Biochemist: The target is the UPF0225 protein Jden_1581 from Actinomycetes, possibly just one domain of it, and the binder is a nanobody.

Target sequence: MTTPANRHLACPCGSSAPYIACCAPFHGHRATPLTPEQLMRSRYSAYTVGDIDYVRDTWHPDTRPDDLTLDDSLVWTRLRILDAPPVTGDTGYVTFRAHWRDGNARGSMTEQSRFVKVDGQWLYELGEVTQRVTT

Starting nanobody: QVQLQESGGGVVGPGGSLRLACAFSGRTARYLTMAWFRQTPGEERDFVAAISPSGAFTSYGDFVEGRFTITRDNAKNTVNLQMNFLKPEDTADYYCAAYRTGLGSPGERYWGQGTQVTVSS

Structure prediction before any mutation:
């Protein structure tokens, strides 16, 4: 959920730029991510602000869940990009760690995500979760 | 629509072995993390094992102590749990589960109907 005050705060994706100048243009359809890393950061930000339509629309239709919902009680607290090698043709990978909080429970997940470019647009295809930690 | 069906449960003596199988189907099922959980009456389901979509990454509950091995075969649309050195404490209903990759709700899972494992002399 995004308020006017939150738009001027640092983007949830961790780029150090304000949200309004980082991921908000992607969510408002004024820009399109040019790399798998940009797409990953914009999807993460969409999860944090509750933009389920952006998450769904940037998911490859062959792999997208039929019943996508967002958990309103779960708060994403940090994104770290661990690896984002140069793309090969229309395929790219990003490895990231995302941290979350749910009441007193905290955790993180690490995933190697595969992205594919379809008709000039990068889409999330699938991921290999390599680690999941709950504390 | 993801559908899961377990098989391979039964009765075995202590120290014995069983191999559980889960047949999965549905448009996106081969792209999901697959898992096994177990449940005794009156308790919540306990995590047993999970395996990533490619099969490259696995994880196990602490009580497994190296005794179980999870595998998957995406060509046959199955996930298996090889259970060795079974103890009476392993007696439970075992459930196959599937859940999505990526940033999603941790609570969204698809469940099978379960298969009973009984370890008794």
């Amino acid at each position: 959920m995004t308020t006017p005050a939150n738009r001027h705060l640092a983007c949830p994706c961790g780029s150090s730029a304000p949200y309004i100048a980082c991921c908000a243009p992607f969510h408002g359809h004024r820009a399109t991510p040019l790399t798998p890393e940009q797409l990953m950061r914009s999807r993460y930000s969409a999860y944090t602000v509750g933009d389920i339509d952006y998450v769904r629309d940037t998911w490859h239709p062959d792999t997208r869940p039929d019943d996508l919902t967002l958990d309103d009680s779960l708060v994403w607290t940090r994104l770290r990009i661990l690896d984002a090698p140069p793309v090969t043709g229309d395929t790219g990978y990003v490895t990231f760690r995302a941290h979350w909080r749910d009441g007193n429970a905290r955790g993180s997940m690490t995933e190697q995500s595969r992205f594919v470019k379809v008709d000039g647009q990068w889409l999330y295809e699938l991921g290999e979760v390599t680690q999941r930690v709950t504390t | 629509q993801v559908q899961l069906q377990e098989s391979g449960g039964g009765v075995v003596g202590p120290g014995g072995s069983l191999r559980l199988a889960c047949a999965f189907s549905g448009r996106t099922a081969r792209y999901l993390t697959m898992a096994w959980f177990r449940q005794t009456p009156g308790e919540e389901r306990d995590f047993v094992a999970a395996i990533s979509p490619s099969g490259a990454f696995t994880s196990y509950g602490d009580f497994v102590e190296g005794r179980f091995t999870i595998t998957r075969d995406n060509a046959k649309n199955t996930v298996n749990l090889q259970m060795n050195f079974l103890k009476p404490e392993d007696t439970a209903d075992y459930y196959c589960a599937a859940y999505r990759t990526g940033l999603g709700s941790p609570g969204e899972r698809y469940w099978g109907q379960g298969t009973q494992v009984t370890v008794s002399s």

Where is the site?

Structural biologist: Numbering each chain sequentially, it includes the target's loop from W59 to L74, the strand around E128, and an aromatic patch formed by Y44, Y47, W76 and F96. All structures and binding effects here are computed, not measured.

Biochemist: Would S to G at position 54, in CDR2, likely compromise the binder's hold?

Structural biologist: Yes, the predicted hold weakens. The serine hydrogen-bonds to the target's E128 through both side chain and backbone, whereas the glycine variant has no reliable pose. Losing the hydroxyl and loosening the loop could both contribute.

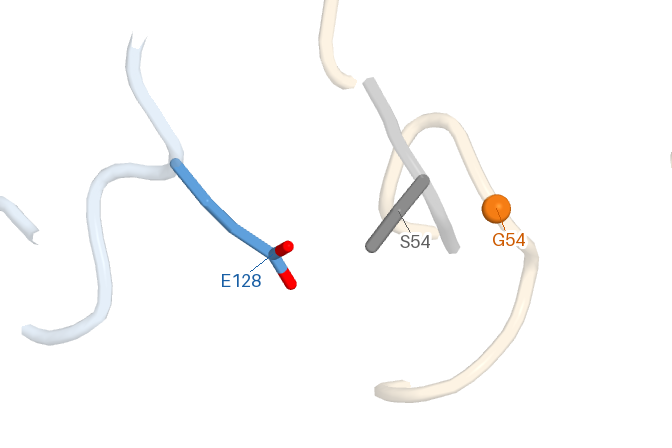
S to G at position 54 beside the target's E128, with the old side chain gray, the new one orange and target residues blue. In every panel, a dashed line is a polar contact in that particular model; the text counts only contacts that most of the models share.

Biochemist: If we make R to N at position 27, in CDR1, do we lose predicted affinity?

Structural biologist: Yes, computed affinity falls. The arginine hydrogen-bonds to the backbone of the target's P61, D62 and R64 and forms a salt bridge with D66. With asparagine, the binder cannot be placed confidently. A short, neutral side chain probably cannot span that network.

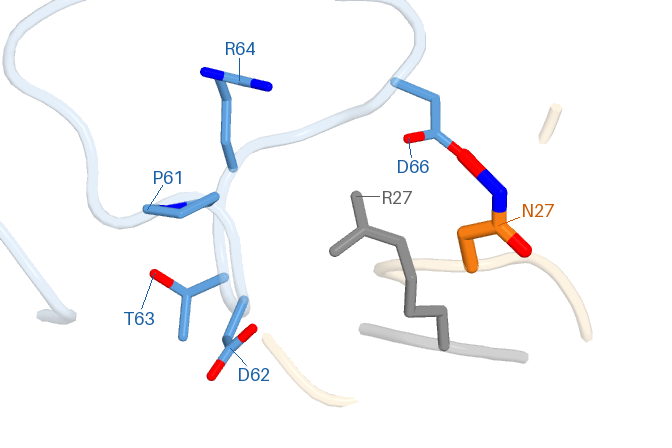
R to N at position 27, with target residues P61 to R64 and D66.

Biochemist: Is the variant with Y to K at position 31, in CDR1, expected to bind more tightly?

Structural biologist: No, predicted binding is weaker. The tyrosine rests against the target's T63 and L126, while lysine leaves the pose uncertain. A flexible, charged chain is probably a poor substitute for that broad ring.

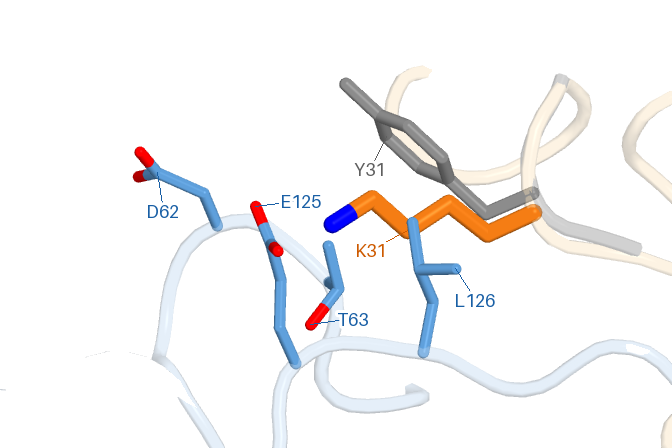
Y to K at position 31, laid onto the earlier design's pose, with the target's D62, T63, E125 and L126.

Biochemist: Sort E to I at position 108, in CDR3, into a predicted bin: stronger, weaker or no change.

Structural biologist: Stronger in the prediction, so it becomes the best design so far. The glutamate only grazes the target's T69, and isoleucine makes no lasting contact. However, the binder's neighboring R109 gains a salt bridge to the target's D67. Removing a negative charge near that acidic loop may free the arginine to pair with it.

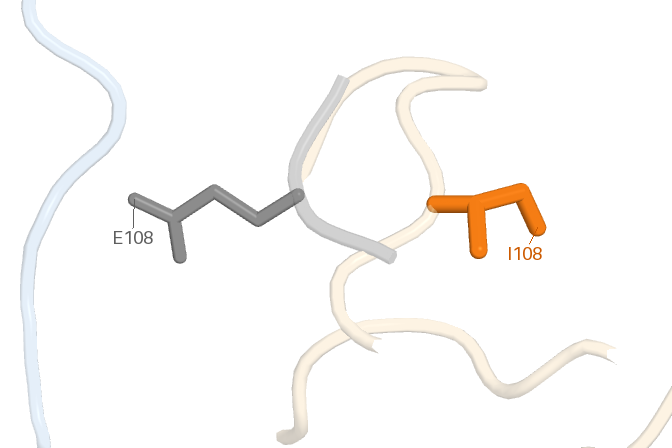
E to I at position 108, with the old binder laid onto the new pose and no target residue close enough to draw.

Biochemist: Is modelled binding worse or better with T to I at position 28, in CDR1?

Structural biologist: Neither; it is predicted to stay about the same, so threonine remains. Both residues touch the target's T63. Isoleucine also reaches P65, as does the binder's T101 in this variant, but the extra contact brings no clear benefit.

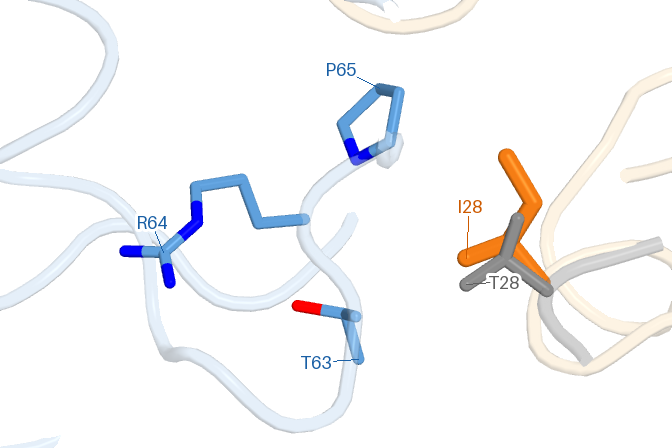
T to I at position 28, with the target's T63, R64 and P65.

Biochemist: Does T to S at position 101, in CDR3, make this a weaker binder in the model?

Structural biologist: Stronger, in fact, by prediction, and the change is carried forward. In the best design so far, threonine lies against the target's W59. Serine keeps that contact, and the binder's R100 gains a hydrogen bond to the target's T69. Dropping a methyl group may let the loop settle more comfortably.

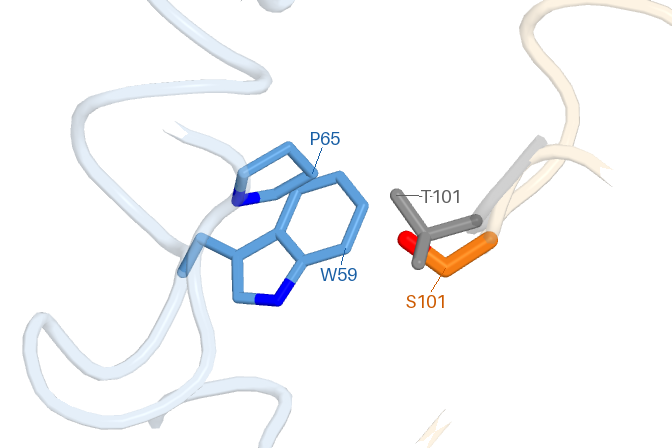
T to S at position 101, with the target's W59 and P65.

Biochemist: Would P to Y at position 106, in CDR3, likely loosen the hold?

Structural biologist: Yes, it likely would. Proline sits against the target's L74 and W100, with a backbone hydrogen bond to R132. Tyrosine keeps the packing but loses that bond, and the binder's L103 loses contact with the target's M109. Proline's rigid ring may shape the loop for those interactions.

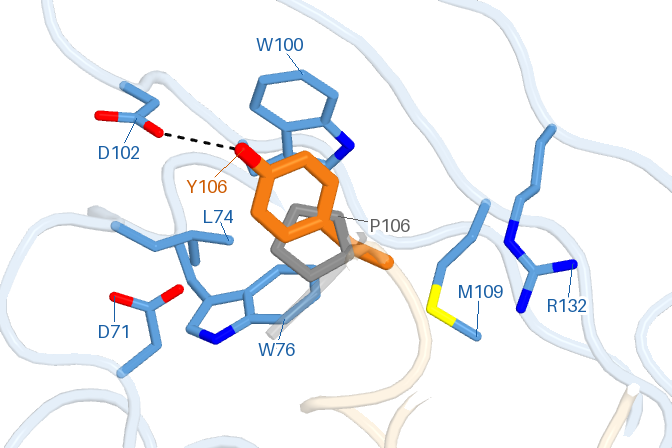
P to Y at position 106, with target residues including L74, W100, M109 and R132.

Biochemist: If we make S to W at position 101, does computed affinity drop?

Structural biologist: Yes, predicted affinity falls sharply. Serine fits against the target's W59, but tryptophan yields no dependable pose. Since serine also outperforms threonine, space here is probably limited.

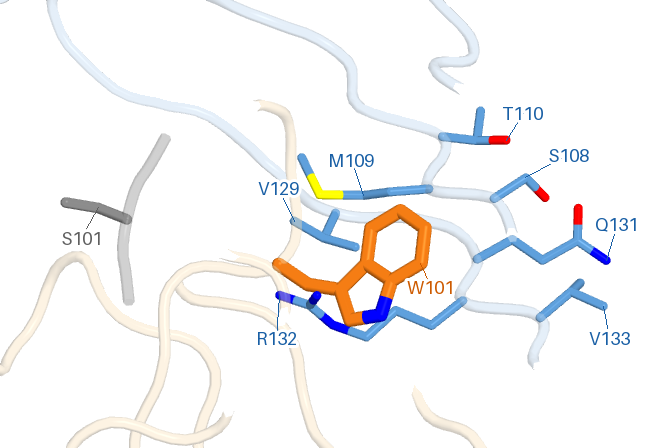
S to W at position 101, laid onto the earlier design's pose, with target residues including M109, V129 and R132.

Biochemist: With L to Y at position 103, in CDR3, is binding predicted to be tighter than in the best design so far?

Structural biologist: No, it is expected to be far weaker. Leucine nestles among the target's Y44, Y47, W76, F96 and M109, while its backbone hydrogen-bonds to Y47 and W76. The tyrosine variant finds no convincing placement. Its larger ring and polar hydroxyl probably suit this hydrophobic pocket poorly.

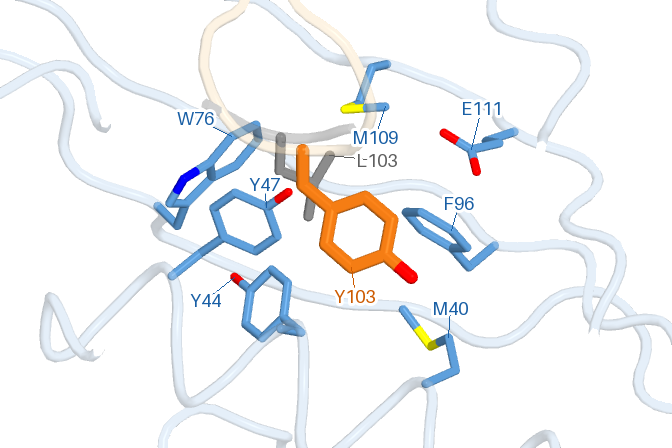
L to Y at position 103, with target residues including Y44, Y47, W76, F96 and M109.

Biochemist: Which predicted bin takes P to M at position 106: stronger, weaker or no change?

Structural biologist: Much weaker, in the model. Proline's contacts with the target's L74, W100 and R132 give way to an uncertain pose. Methionine is hydrophobic, but like tyrosine it lacks proline's backbone constraint, which again suggests that loop shape matters.

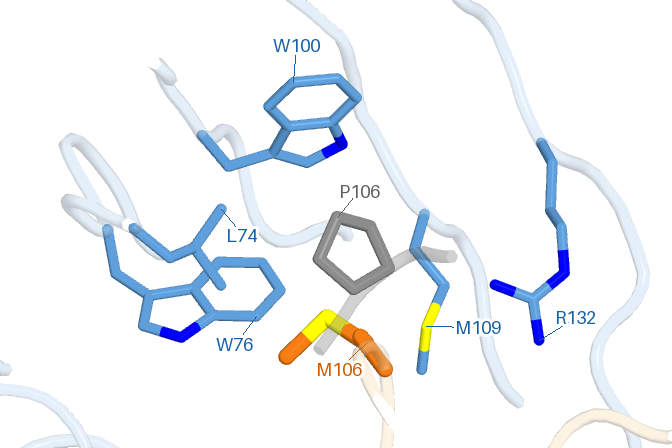
P to M at position 106, laid onto the earlier design's pose, with the target's L74, W76, W100, M109 and R132.

Biochemist: Is predicted binding worse or better with L to V at position 103?

Structural biologist: Worse, as computed. Valine still touches the target's Y47 and F96, but loses Y44, W76, M109 and the backbone hydrogen bonds, although the binder's P106 now meets W76. Valine seems too short to fill the pocket.

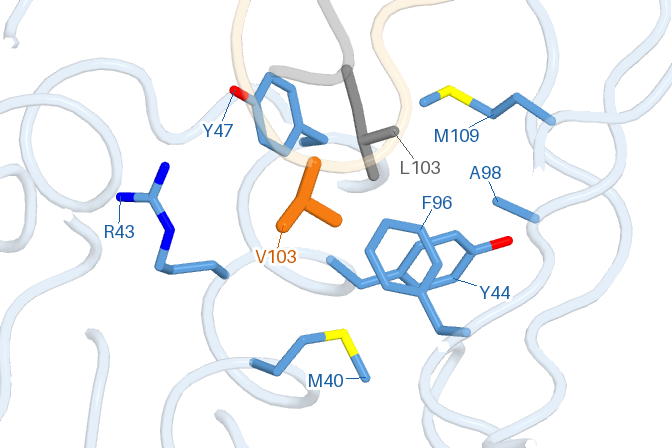
L to V at position 103, with target residues including Y44, Y47, F96 and M109.

Biochemist: I wonder whether F to W at position 57, in CDR2, makes a weaker binder in the model.

Structural biologist: Yes, a far weaker one is predicted. Phenylalanine covers the target's E128 and T130; tryptophan keeps only T130. CDR3 contacts shift too: the binder's Y99 and P106 trade the target's R132 for Q131, P106 picks up W76, and L103 loses its backbone bond to W76. The larger ring may push the binder out of register.

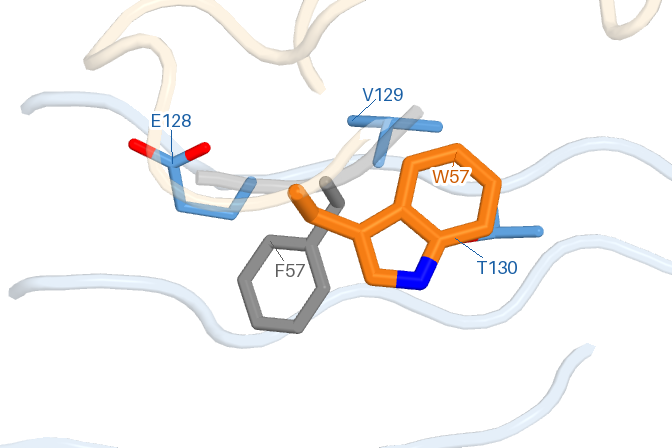
F to W at position 57, with the target's E128, V129 and T130.

Biochemist: Would P to L at position 53, in CDR2, likely compromise the hold?

Structural biologist: Unlikely; the predicted hold tightens, giving a new best design so far. Both residues lean on the target's E128, and the binder's Y110 gains packing against the target's D67. Leucine may let CDR2 seat better, but the contacts don't clearly explain the gain.

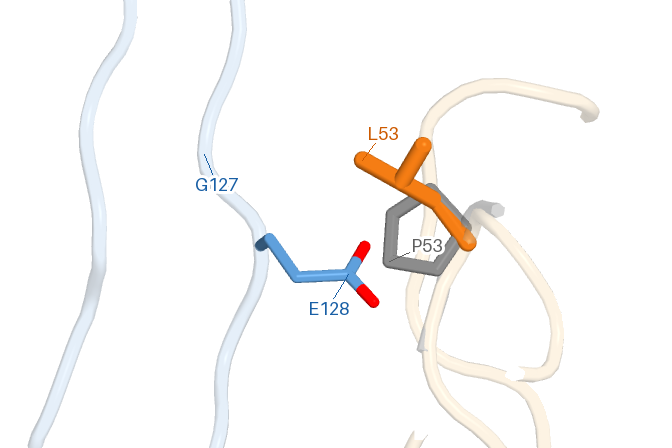
P to L at position 53, with the target's G127 and E128.

Biochemist: If we make T to M at position 28, do we lose modelled affinity?

Structural biologist: Yes, the predicted loss is large. Methionine keeps threonine's contact with the target's T63 and adds R64. But the binder's R27 loses its bond to the target's P61 backbone, and Y110 no longer packs against D67. Isoleucine is tolerated here, so the trouble may be methionine's longer, unbranched shape.

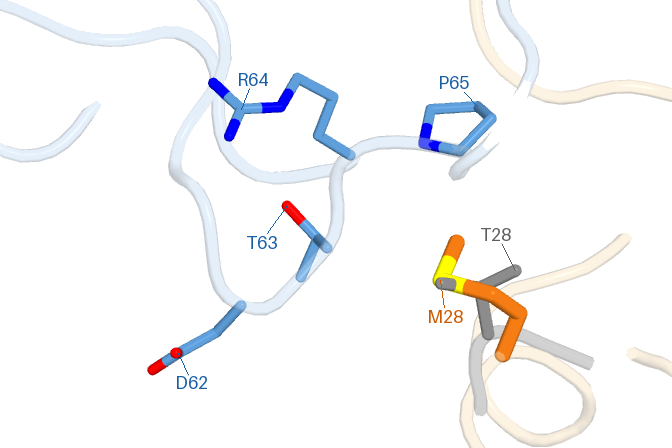
T to M at position 28, with target residues D62 to P65.

Biochemist: Should the variant with L to F at position 103 bind more tightly, by prediction?

Structural biologist: No, computed binding is weaker. Phenylalanine keeps leucine's aromatic neighbors and reaches the target's M40 and A98, but loses M109 and the backbone bonds to Y47 and W76. The ring probably fits only by displacing the loop's backbone.

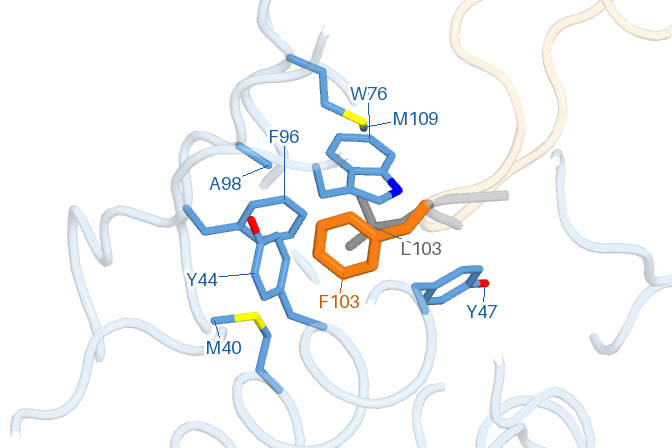
L to F at position 103, with the target's M40, Y44, Y47, W76, F96, A98 and M109.

Biochemist: Sort F to S at position 57: predicted stronger, weaker or no change?

Structural biologist: Essentially no change is predicted, so phenylalanine stays. Serine gives up the target's E128, but still touches T130 and adds a hydrogen bond to its backbone. That bond may offset the lost packing, so a ring appears optional here.

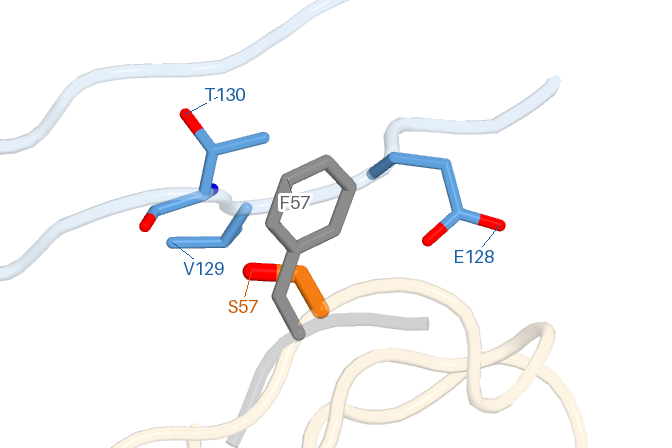
F to S at position 57, with the target's E128, V129 and T130.

Biochemist: Is computed binding worse or better with S to L at position 52, in CDR2?

Structural biologist: Far worse, the model suggests. Serine sits against the target's E128 and hydrogen-bonds to it; with leucine, no trustworthy pose emerges. Leucine has no hydroxyl to offer and probably crowds the carboxylate.

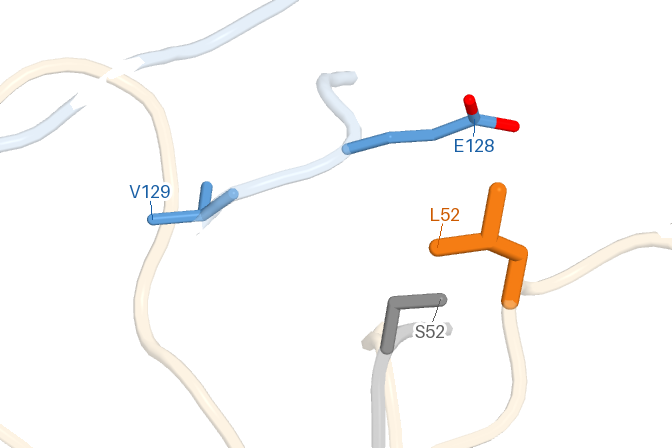
S to L at position 52, with the target's E128 and V129.

Biochemist: Can you tell me whether T to K at position 33, in CDR1, weakens predicted binding?

Structural biologist: Yes, it is expected to be weaker. Threonine just brushes the target's V129 and R132. Lysine packs against V129, and the binder's L53 gains a backbone bond to the target's E128. Those gains don't explain the loss, though a positive charge near R132 may be unfavorable.

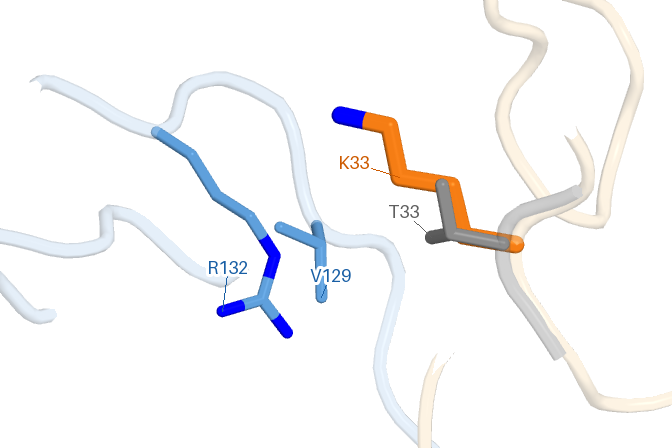
T to K at position 33, with the target's V129 and R132.

Biochemist: Which design is best overall?

Structural biologist: The one combining E to I at position 108, T to S at position 101 and P to L at position 53. It is predicted to bind far better than the start, with a confidently modelled interface.

Final nanobody: QVQLQESGGGVVGPGGSLRLACAFSGRTARYLTMAWFRQTPGEERDFVAAISLSGAFTSYGDFVEGRFTITRDNAKNTVNLQMNFLKPEDTADYYCAAYRSGLGSPGIRYWGQGTQVTVSS

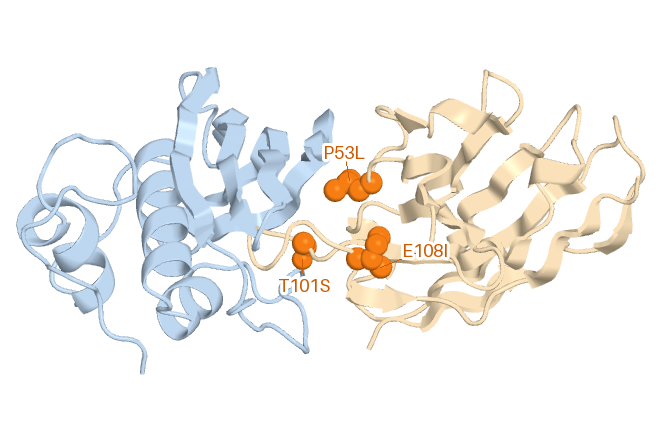
The final complex, with the target pale blue, the binder pale orange and side chains that differ from the start as orange spheres.

Biochemist: What does this target want from a binder?

Structural biologist: In CDR3, the predictions favor leucine at 103 for the target's aromatic pocket, proline at 106 against L74 and W100, and a small serine at 101 beside W59. They favor isoleucine over glutamate at 108, with the binder's R109 and Y110 engaging the target's D67.

In CDR2, they favor serines at 52 and 54 to hydrogen-bond with the target's E128, and leucine between them. In CDR1, they favor arginine at 27 for the target's loop backbone and D66, and tyrosine at 31 against T63 and L126. There is some latitude for isoleucine at 28 and serine at 57.

They disfavor bulky replacements at 52, 57 and 101, methionine at 28, lysine at 31 or 33, replacing proline 106, and either shortening or enlarging leucine 103. Added contacts tend not to pay when they cost existing hydrogen bonds.